An antibody Fv against a cyanobacterial DUF433 domain-containing protein

The starting design is an antibody Fv that meets its target, a DUF433 domain-containing protein from Cyanobacteriota, through heavy-chain loops CDR-H1 and CDR-H3. All structures and binding effects here are computed predictions, not measurements.

Target: MTMKELEKKLLALTPSEKSQAIQLLVESLSNTWQGIEKTQGVCGGDARIAKTRIPIWSLVNYRIMGANDVRILQEFPHLSAADLANAWAYAEAHPEEIQAAIARNEEP

Starting design: VH: QVQLVQSGAEVKKPGASVKVSCKAFGYTFTWHDIHWVRQAPGQGLEWVGWINTESGRTNYAQKFQGRVTMTRDTSISTAYMELSRLRSDDTAVYYCARDSGDIDYFDIWGQGTMVTVSS VL: DIQMTQSPSSVSASVGDRVTIACRASESIDDDLNWYQQRPGKAPQLLIYAADNLESGVPSRFSGSGSGTDFTLTINSLQPEDFATYYCQQLEGYIATFGGGTKLEIK

Residues are numbered sequentially along each chain, not by an antibody scheme. In CDR-H1, heavy-chain Trp31 lies against target Tyr62, Ala67, Arg71, Ile72, Glu75 and Phe76, while heavy-chain Thr28 and His32 hydrogen-bond to target Glu75. In CDR-H3, heavy-chain Asp102, Ile103 and Tyr105 gather around target His78, and heavy-chain Asp104 forms a salt bridge with target Arg53. Each round changes the template, meaning the best design so far, and is compared with it.

Round 1. Heavy-chain Ser100Leu, in CDR-H3, improves predicted binding and is carried forward. Serine only grazes target Glu75 and Phe76, whereas leucine rests on target Pro77, a plausible nonpolar match. Heavy-chain Asp99 gains a salt bridge and Gly101 a backbone hydrogen bond, both with target Arg53, although heavy-chain Asp102 gives up some contacts.

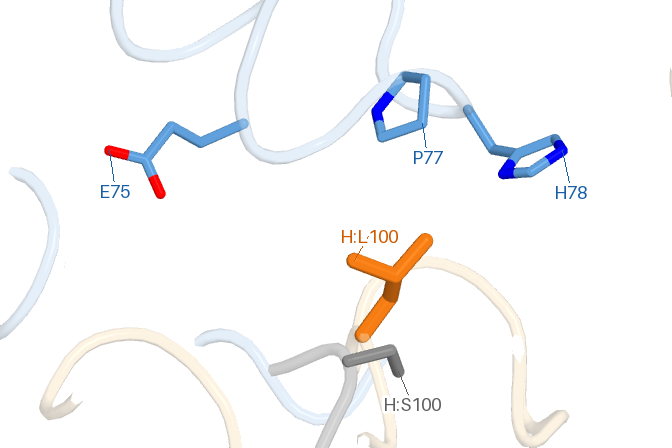
Heavy-chain Ser100Leu, with the old side chain gray, the new one orange, and target Glu75, Pro77 and His78 blue. Only one of the repeated predictions is pictured each time, with dashes for its possible hydrogen bonds; a bond that most other predictions lack is treated as absent in the text.

Round 2. With heavy-chain Asp102Phe, in CDR-H3, predicted affinity is lower, and the template stands. Aspartate contacts target Phe76, His78 and Leu79 and hydrogen-bonds to the His78 backbone. Phenylalanine lies instead against target Pro55, Trp57 and Ser58, and heavy-chain Ile103 loses its contact, suggesting that the ring does not fit the original site.

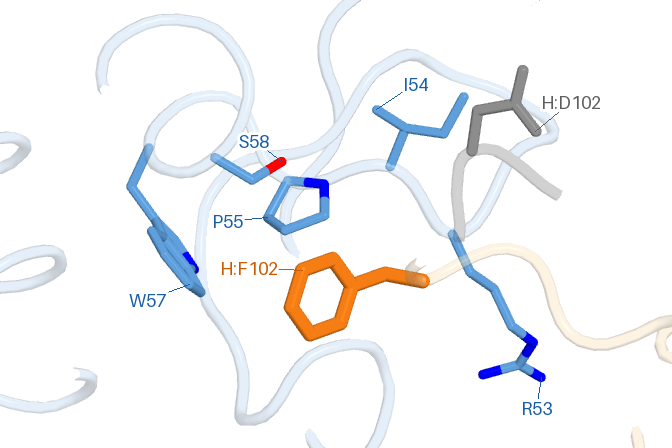
Heavy-chain Asp102Phe near target Pro55, Trp57 and Ser58, with the old binder superimposed on the new pose.

Round 3. Heavy-chain Asp102Val reduces predicted binding and is dropped. Valine touches target Ile54, Phe76 and His78, but its side chain cannot hydrogen-bond. Both replacements lose the bond to the target His78 backbone, so a small polar group probably matters here.

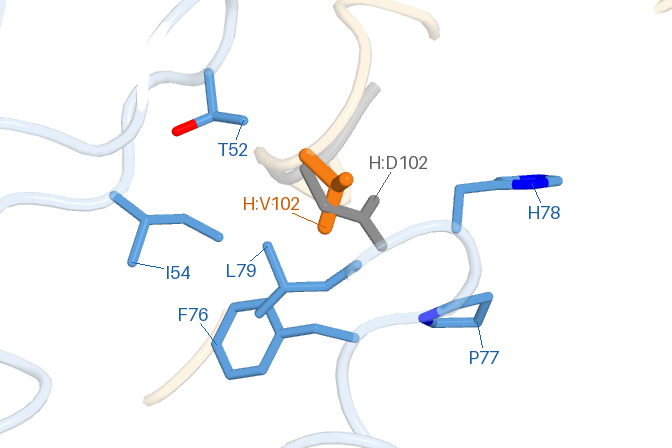
Heavy-chain Asp102Val among target Ile54, Phe76, His78 and Leu79.

Round 4. After heavy-chain Tyr105Asn, in CDR-H3, the modelled interaction gets stronger, and the template takes the change. Tyrosine touches and hydrogen-bonds to target His78, while asparagine makes no lasting contact. Heavy-chain Asp102 regains a hydrogen bond to that histidine, so removing the ring may let a better partner engage it.

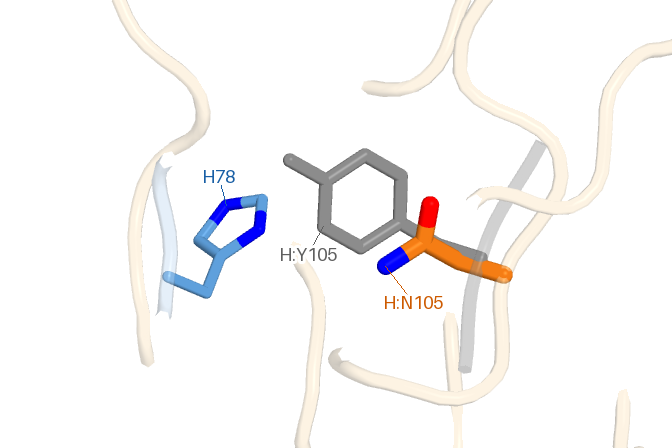
Heavy-chain Tyr105Asn beside target His78.

Round 5. Heavy-chain Trp31Tyr, in CDR-H1, lowers predicted affinity and is not kept. The smaller ring retains target Tyr62, Glu75 and Phe76 but no longer reaches Ala67, Arg71 or Ile72, and heavy-chain His32 lets go of target Glu75. New hydrogen bonds from heavy-chain Glu54 to target Ser58 and Asn61 apparently do not compensate.

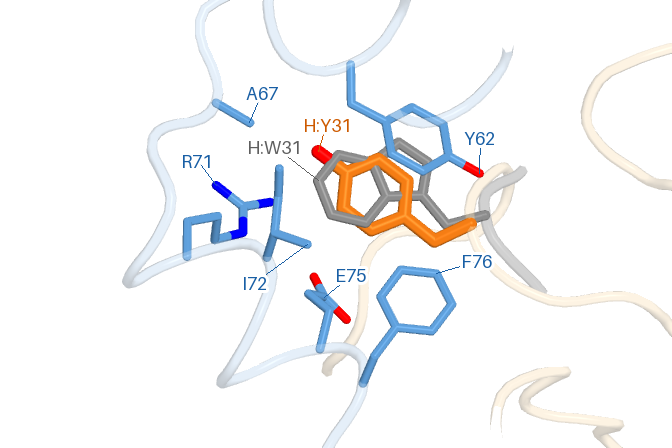
Heavy-chain Trp31Tyr with target Tyr62, Ala67, Arg71, Ile72, Glu75 and Phe76.

Round 6. Heavy-chain Glu54Tyr, in CDR-H2, gives higher predicted affinity and joins the template. Glutamate merely brushes target Trp57, whereas tyrosine lies against it and hydrogen-bonds to target Asn61. An aromatic ring with a polar tip seems well suited to this pair.

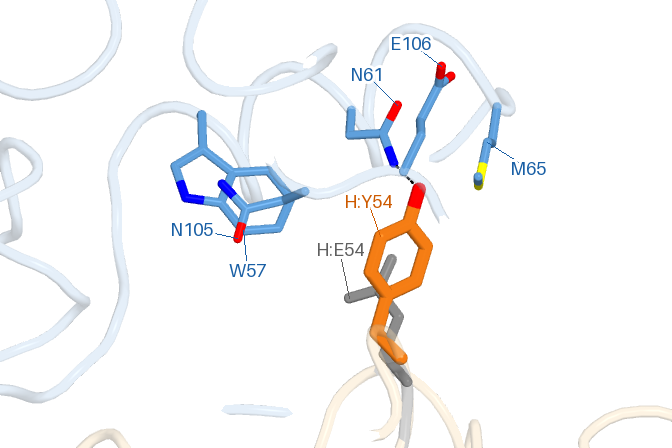
Heavy-chain Glu54Tyr near target Trp57, Asn61 and Met65.

Round 7. Heavy-chain Ile103Val, in CDR-H3, leaves predicted binding essentially unchanged, so isoleucine stays. Both side chains touch target His78, and isoleucine's extra carbon appears to add little.

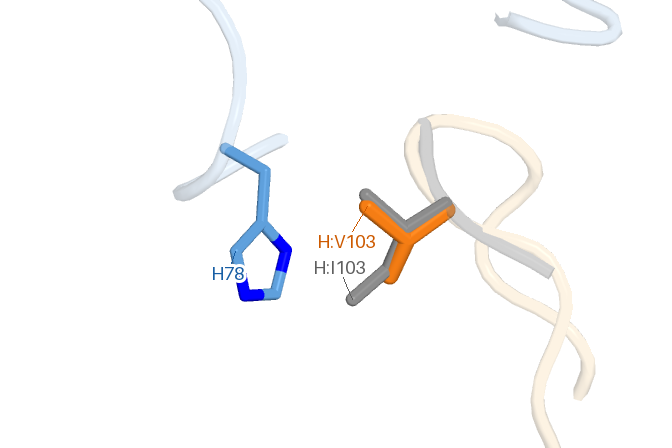
Heavy-chain Ile103Val next to target His78.

Round 8. With heavy-chain Asp99Pro, in CDR-H3, the modelled interaction gets much weaker, and aspartate is retained. Proline has no stable target contact, and the salt bridges from heavy-chain Asp99 and Asp33 to target Arg53 both disappear. Heavy-chain His32 and light-chain Tyr94 also lose hydrogen bonds to the target backbone. Lost charge and a constrained loop probably outweigh the contacts gained elsewhere, such as heavy-chain Tyr54 against target Met65.

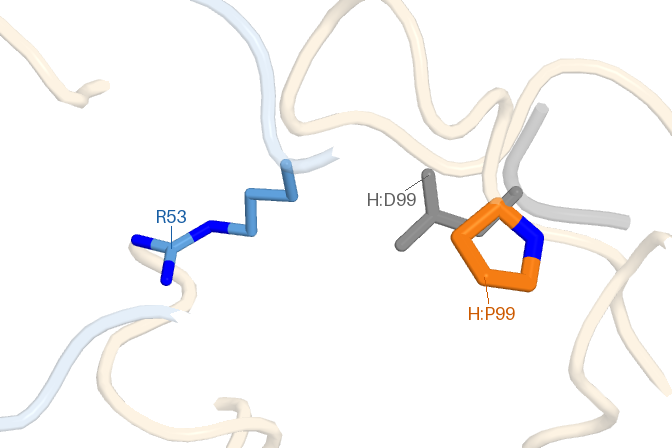
Heavy-chain Asp99Pro and target Arg53.

Round 9. Heavy-chain Tyr27His, in CDR-H1, reduces predicted binding and is set aside. Either residue only skims target Glu75, so the contacts do not explain the result.

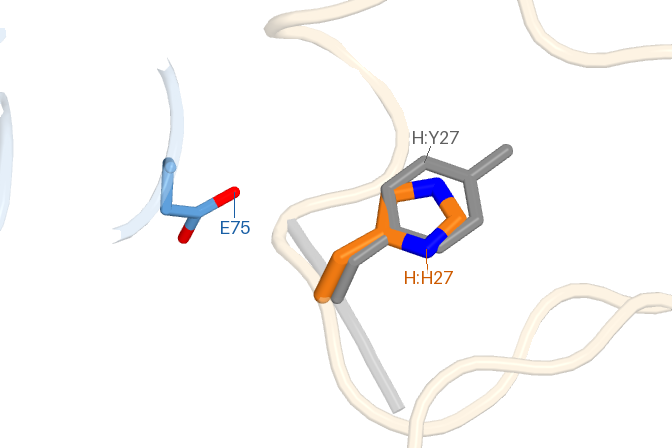
Heavy-chain Tyr27His near target Glu75.

Round 10. Heavy-chain Trp31Tyr, now on the template carrying Tyr54, makes predicted affinity much lower and is dropped. Contact with target Ala67, Arg71 and Ile72 is lost again. This time no new hydrogen bonds appear elsewhere, which may account for the larger penalty.

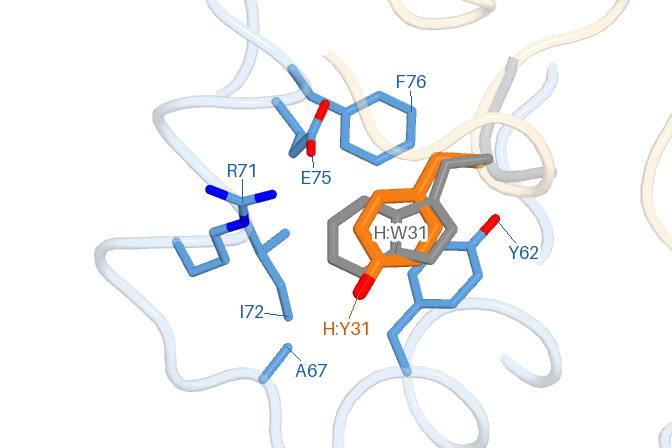
Heavy-chain Trp31Tyr facing target Tyr62, Ala67, Arg71 and Ile72.

Round 11. For heavy-chain Ser55Asp, in CDR-H2, the modelled interaction gets weaker, leaving the template as it is. Serine has marginal contact with target Asn105 and Glu107, and aspartate only with target Pro108. A negative charge near target Glu107 may be unfavorable.

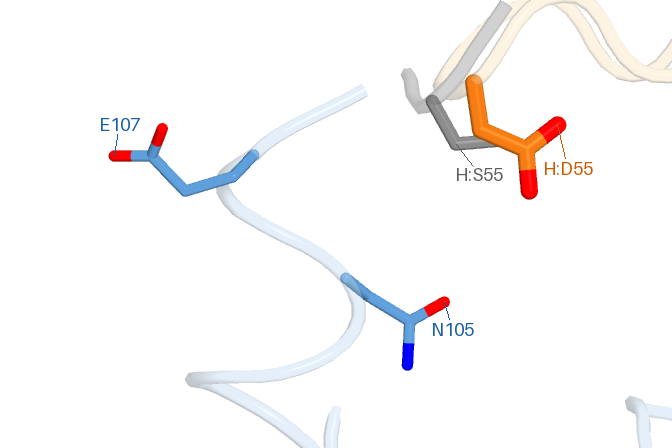
Heavy-chain Ser55Asp with target Asn105 and Glu107.

Round 12. Light-chain Tyr94Gly, in CDR-L3, reduces predicted binding and is not adopted. Tyrosine hydrogen-bonds to the backbone of target Cys43 and leans on target Arg53. Glycine scarcely reaches that arginine, which also loses its salt bridge with heavy-chain Asp33. Lost bulk or a looser loop could be responsible.

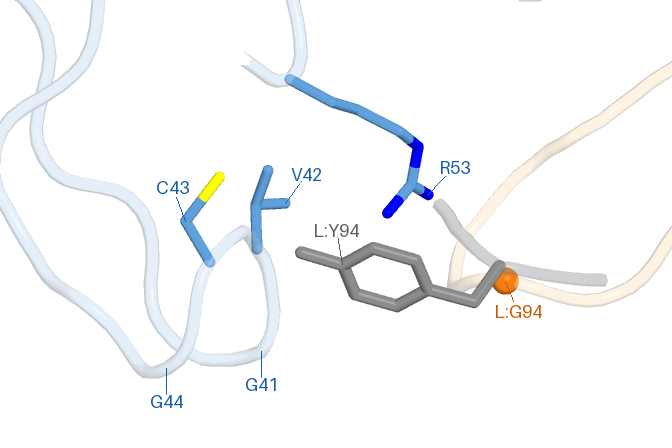
Light-chain Tyr94Gly near target Val42, Cys43 and Arg53.

Round 13. With heavy-chain Ser55Asn, predicted binding is improved, giving a new template. Where serine makes only glancing contact, asparagine hydrogen-bonds to the backbone of target Asn105. Heavy-chain Arg57 also bonds to the backbone of target Arg104 and Glu107 and settles against Pro108, although heavy-chain Asp33 loses its salt bridge. Unlike aspartate, the amide is neutral and can donate a hydrogen bond, which may explain their opposite outcomes.

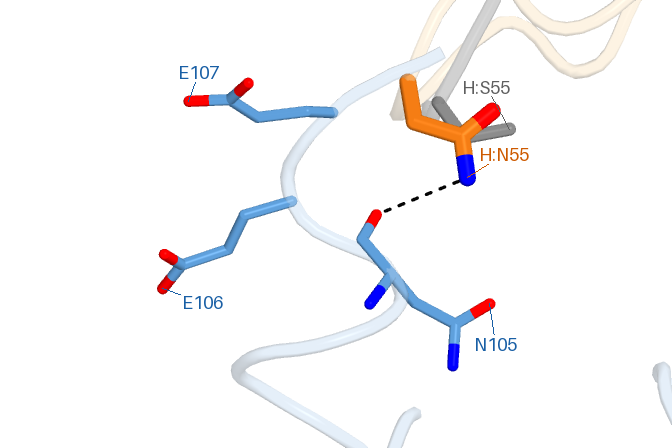
Heavy-chain Ser55Asn alongside target Asn105, Glu106 and Glu107.

Round 14. Heavy-chain Ile103Val, repeated on this template, leaves predicted affinity about the same and is not kept. Valine again preserves the contact with target His78.

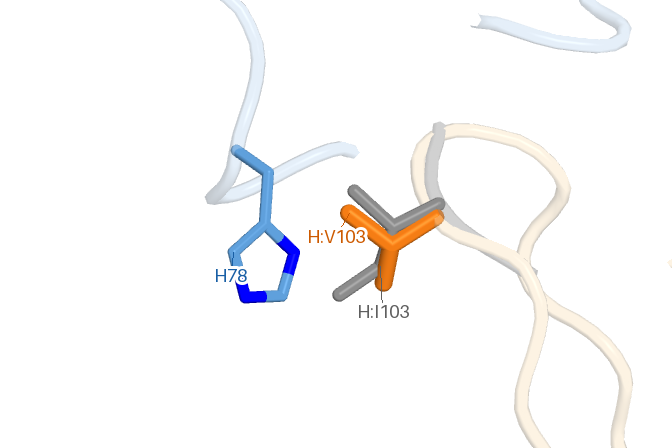
Heavy-chain Ile103Val and target His78.

Round 15. After light-chain Tyr94Ile, predicted binding is roughly unchanged, and tyrosine stays. Isoleucine gives up both the hydrogen bond to target Cys43 and the contact with target Arg53 at no clear cost. The glycine penalty may therefore reflect loop flexibility more than those contacts, though the templates differ.

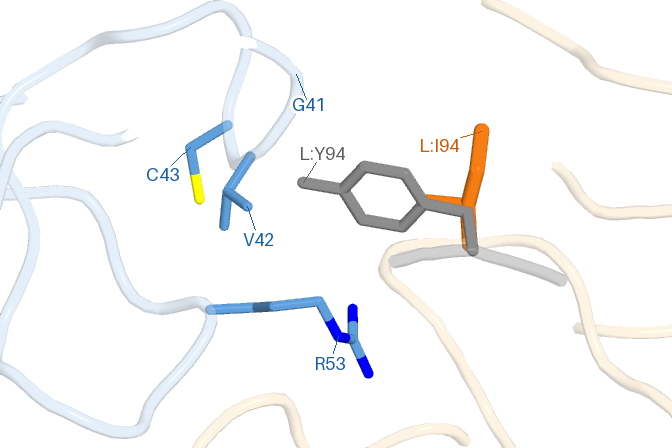
Light-chain Tyr94Ile with target Gly41, Val42, Cys43 and Arg53.

Round 16. Heavy-chain Trp31Tyr, on the template carrying Asn55, greatly reduces predicted binding and is discarded. Target Ala67, Arg71 and Ile72 are once more out of reach, and heavy-chain Arg57 releases target Glu107 and Pro108. A new salt bridge from heavy-chain Arg72 to target Glu107 evidently cannot offset this.

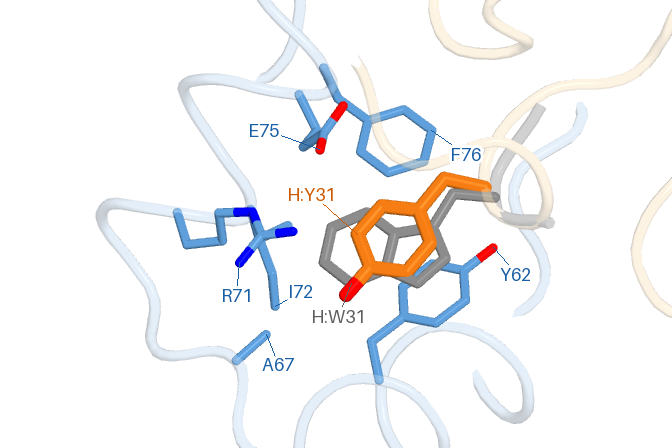
Heavy-chain Trp31Tyr amid target Ala67, Arg71, Ile72 and Phe76.

Round 17. Light-chain Tyr49Arg, in the framework, leaves the modelled interaction about as strong, and the template stands. Both residues touch and hydrogen-bond to target His78, suggesting that either long, polar-tipped side chain can serve.

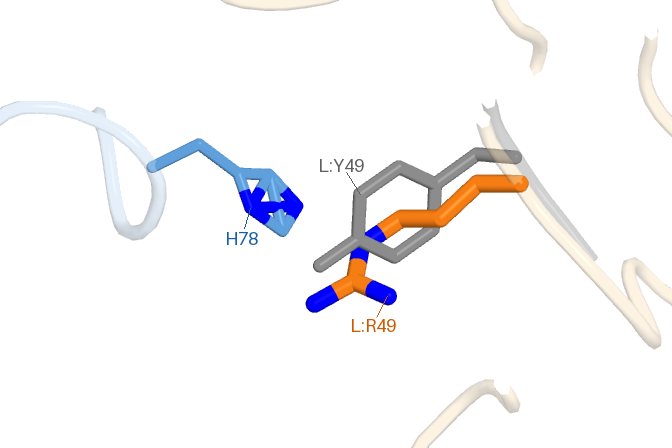
Light-chain Tyr49Arg beside target His78.

The best design is the template from round 13, carrying heavy-chain Glu54Tyr/Ser55Asn/Ser100Leu/Tyr105Asn. Its predicted binding is greatly improved over the start, and its interface is modelled with confidence.

Final design: VH: QVQLVQSGAEVKKPGASVKVSCKAFGYTFTWHDIHWVRQAPGQGLEWVGWINTYNGRTNYAQKFQGRVTMTRDTSISTAYMELSRLRSDDTAVYYCARDLGDIDNFDIWGQGTMVTVSS VL: DIQMTQSPSSVSASVGDRVTIACRASESIDDDLNWYQQRPGKAPQLLIYAADNLESGVPSRFSGSGSGTDFTLTINSLQPEDFATYYCQQLEGYIATFGGGTKLEIK

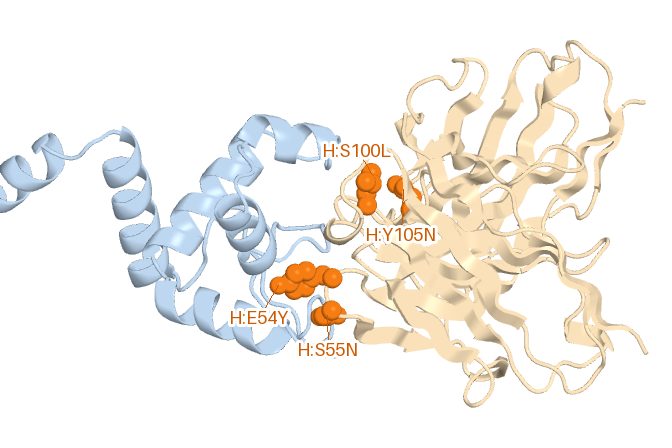
The whole final complex, with the target pale blue, the binder pale orange, and side chains that differ from the start as orange spheres.

Against this target, the predictions favor tryptophan at heavy-chain 31, broad enough to span the patch that includes target Tyr62, Ile72 and Phe76. They also favor aspartates at heavy-chain 99 and 102, paired with target Arg53 and His78 respectively. Around this core they prefer nonpolar heavy-chain Leu100 on target Pro77, aromatic heavy-chain Tyr54 at target Trp57 and Asn61, and a neutral amide at heavy-chain 55 for the target Asn105 backbone. At heavy-chain 105, asparagine is preferred to tyrosine despite making less contact.

Predicted binding tolerates valine at heavy-chain 103, arginine at light-chain 49 and isoleucine at light-chain 94. The models argue against glycine at light-chain 94 and, in the heavy chain, against histidine at 27, the smaller tyrosine ring at 31, a negative charge at 55, proline at 99 and hydrophobic replacements at 102.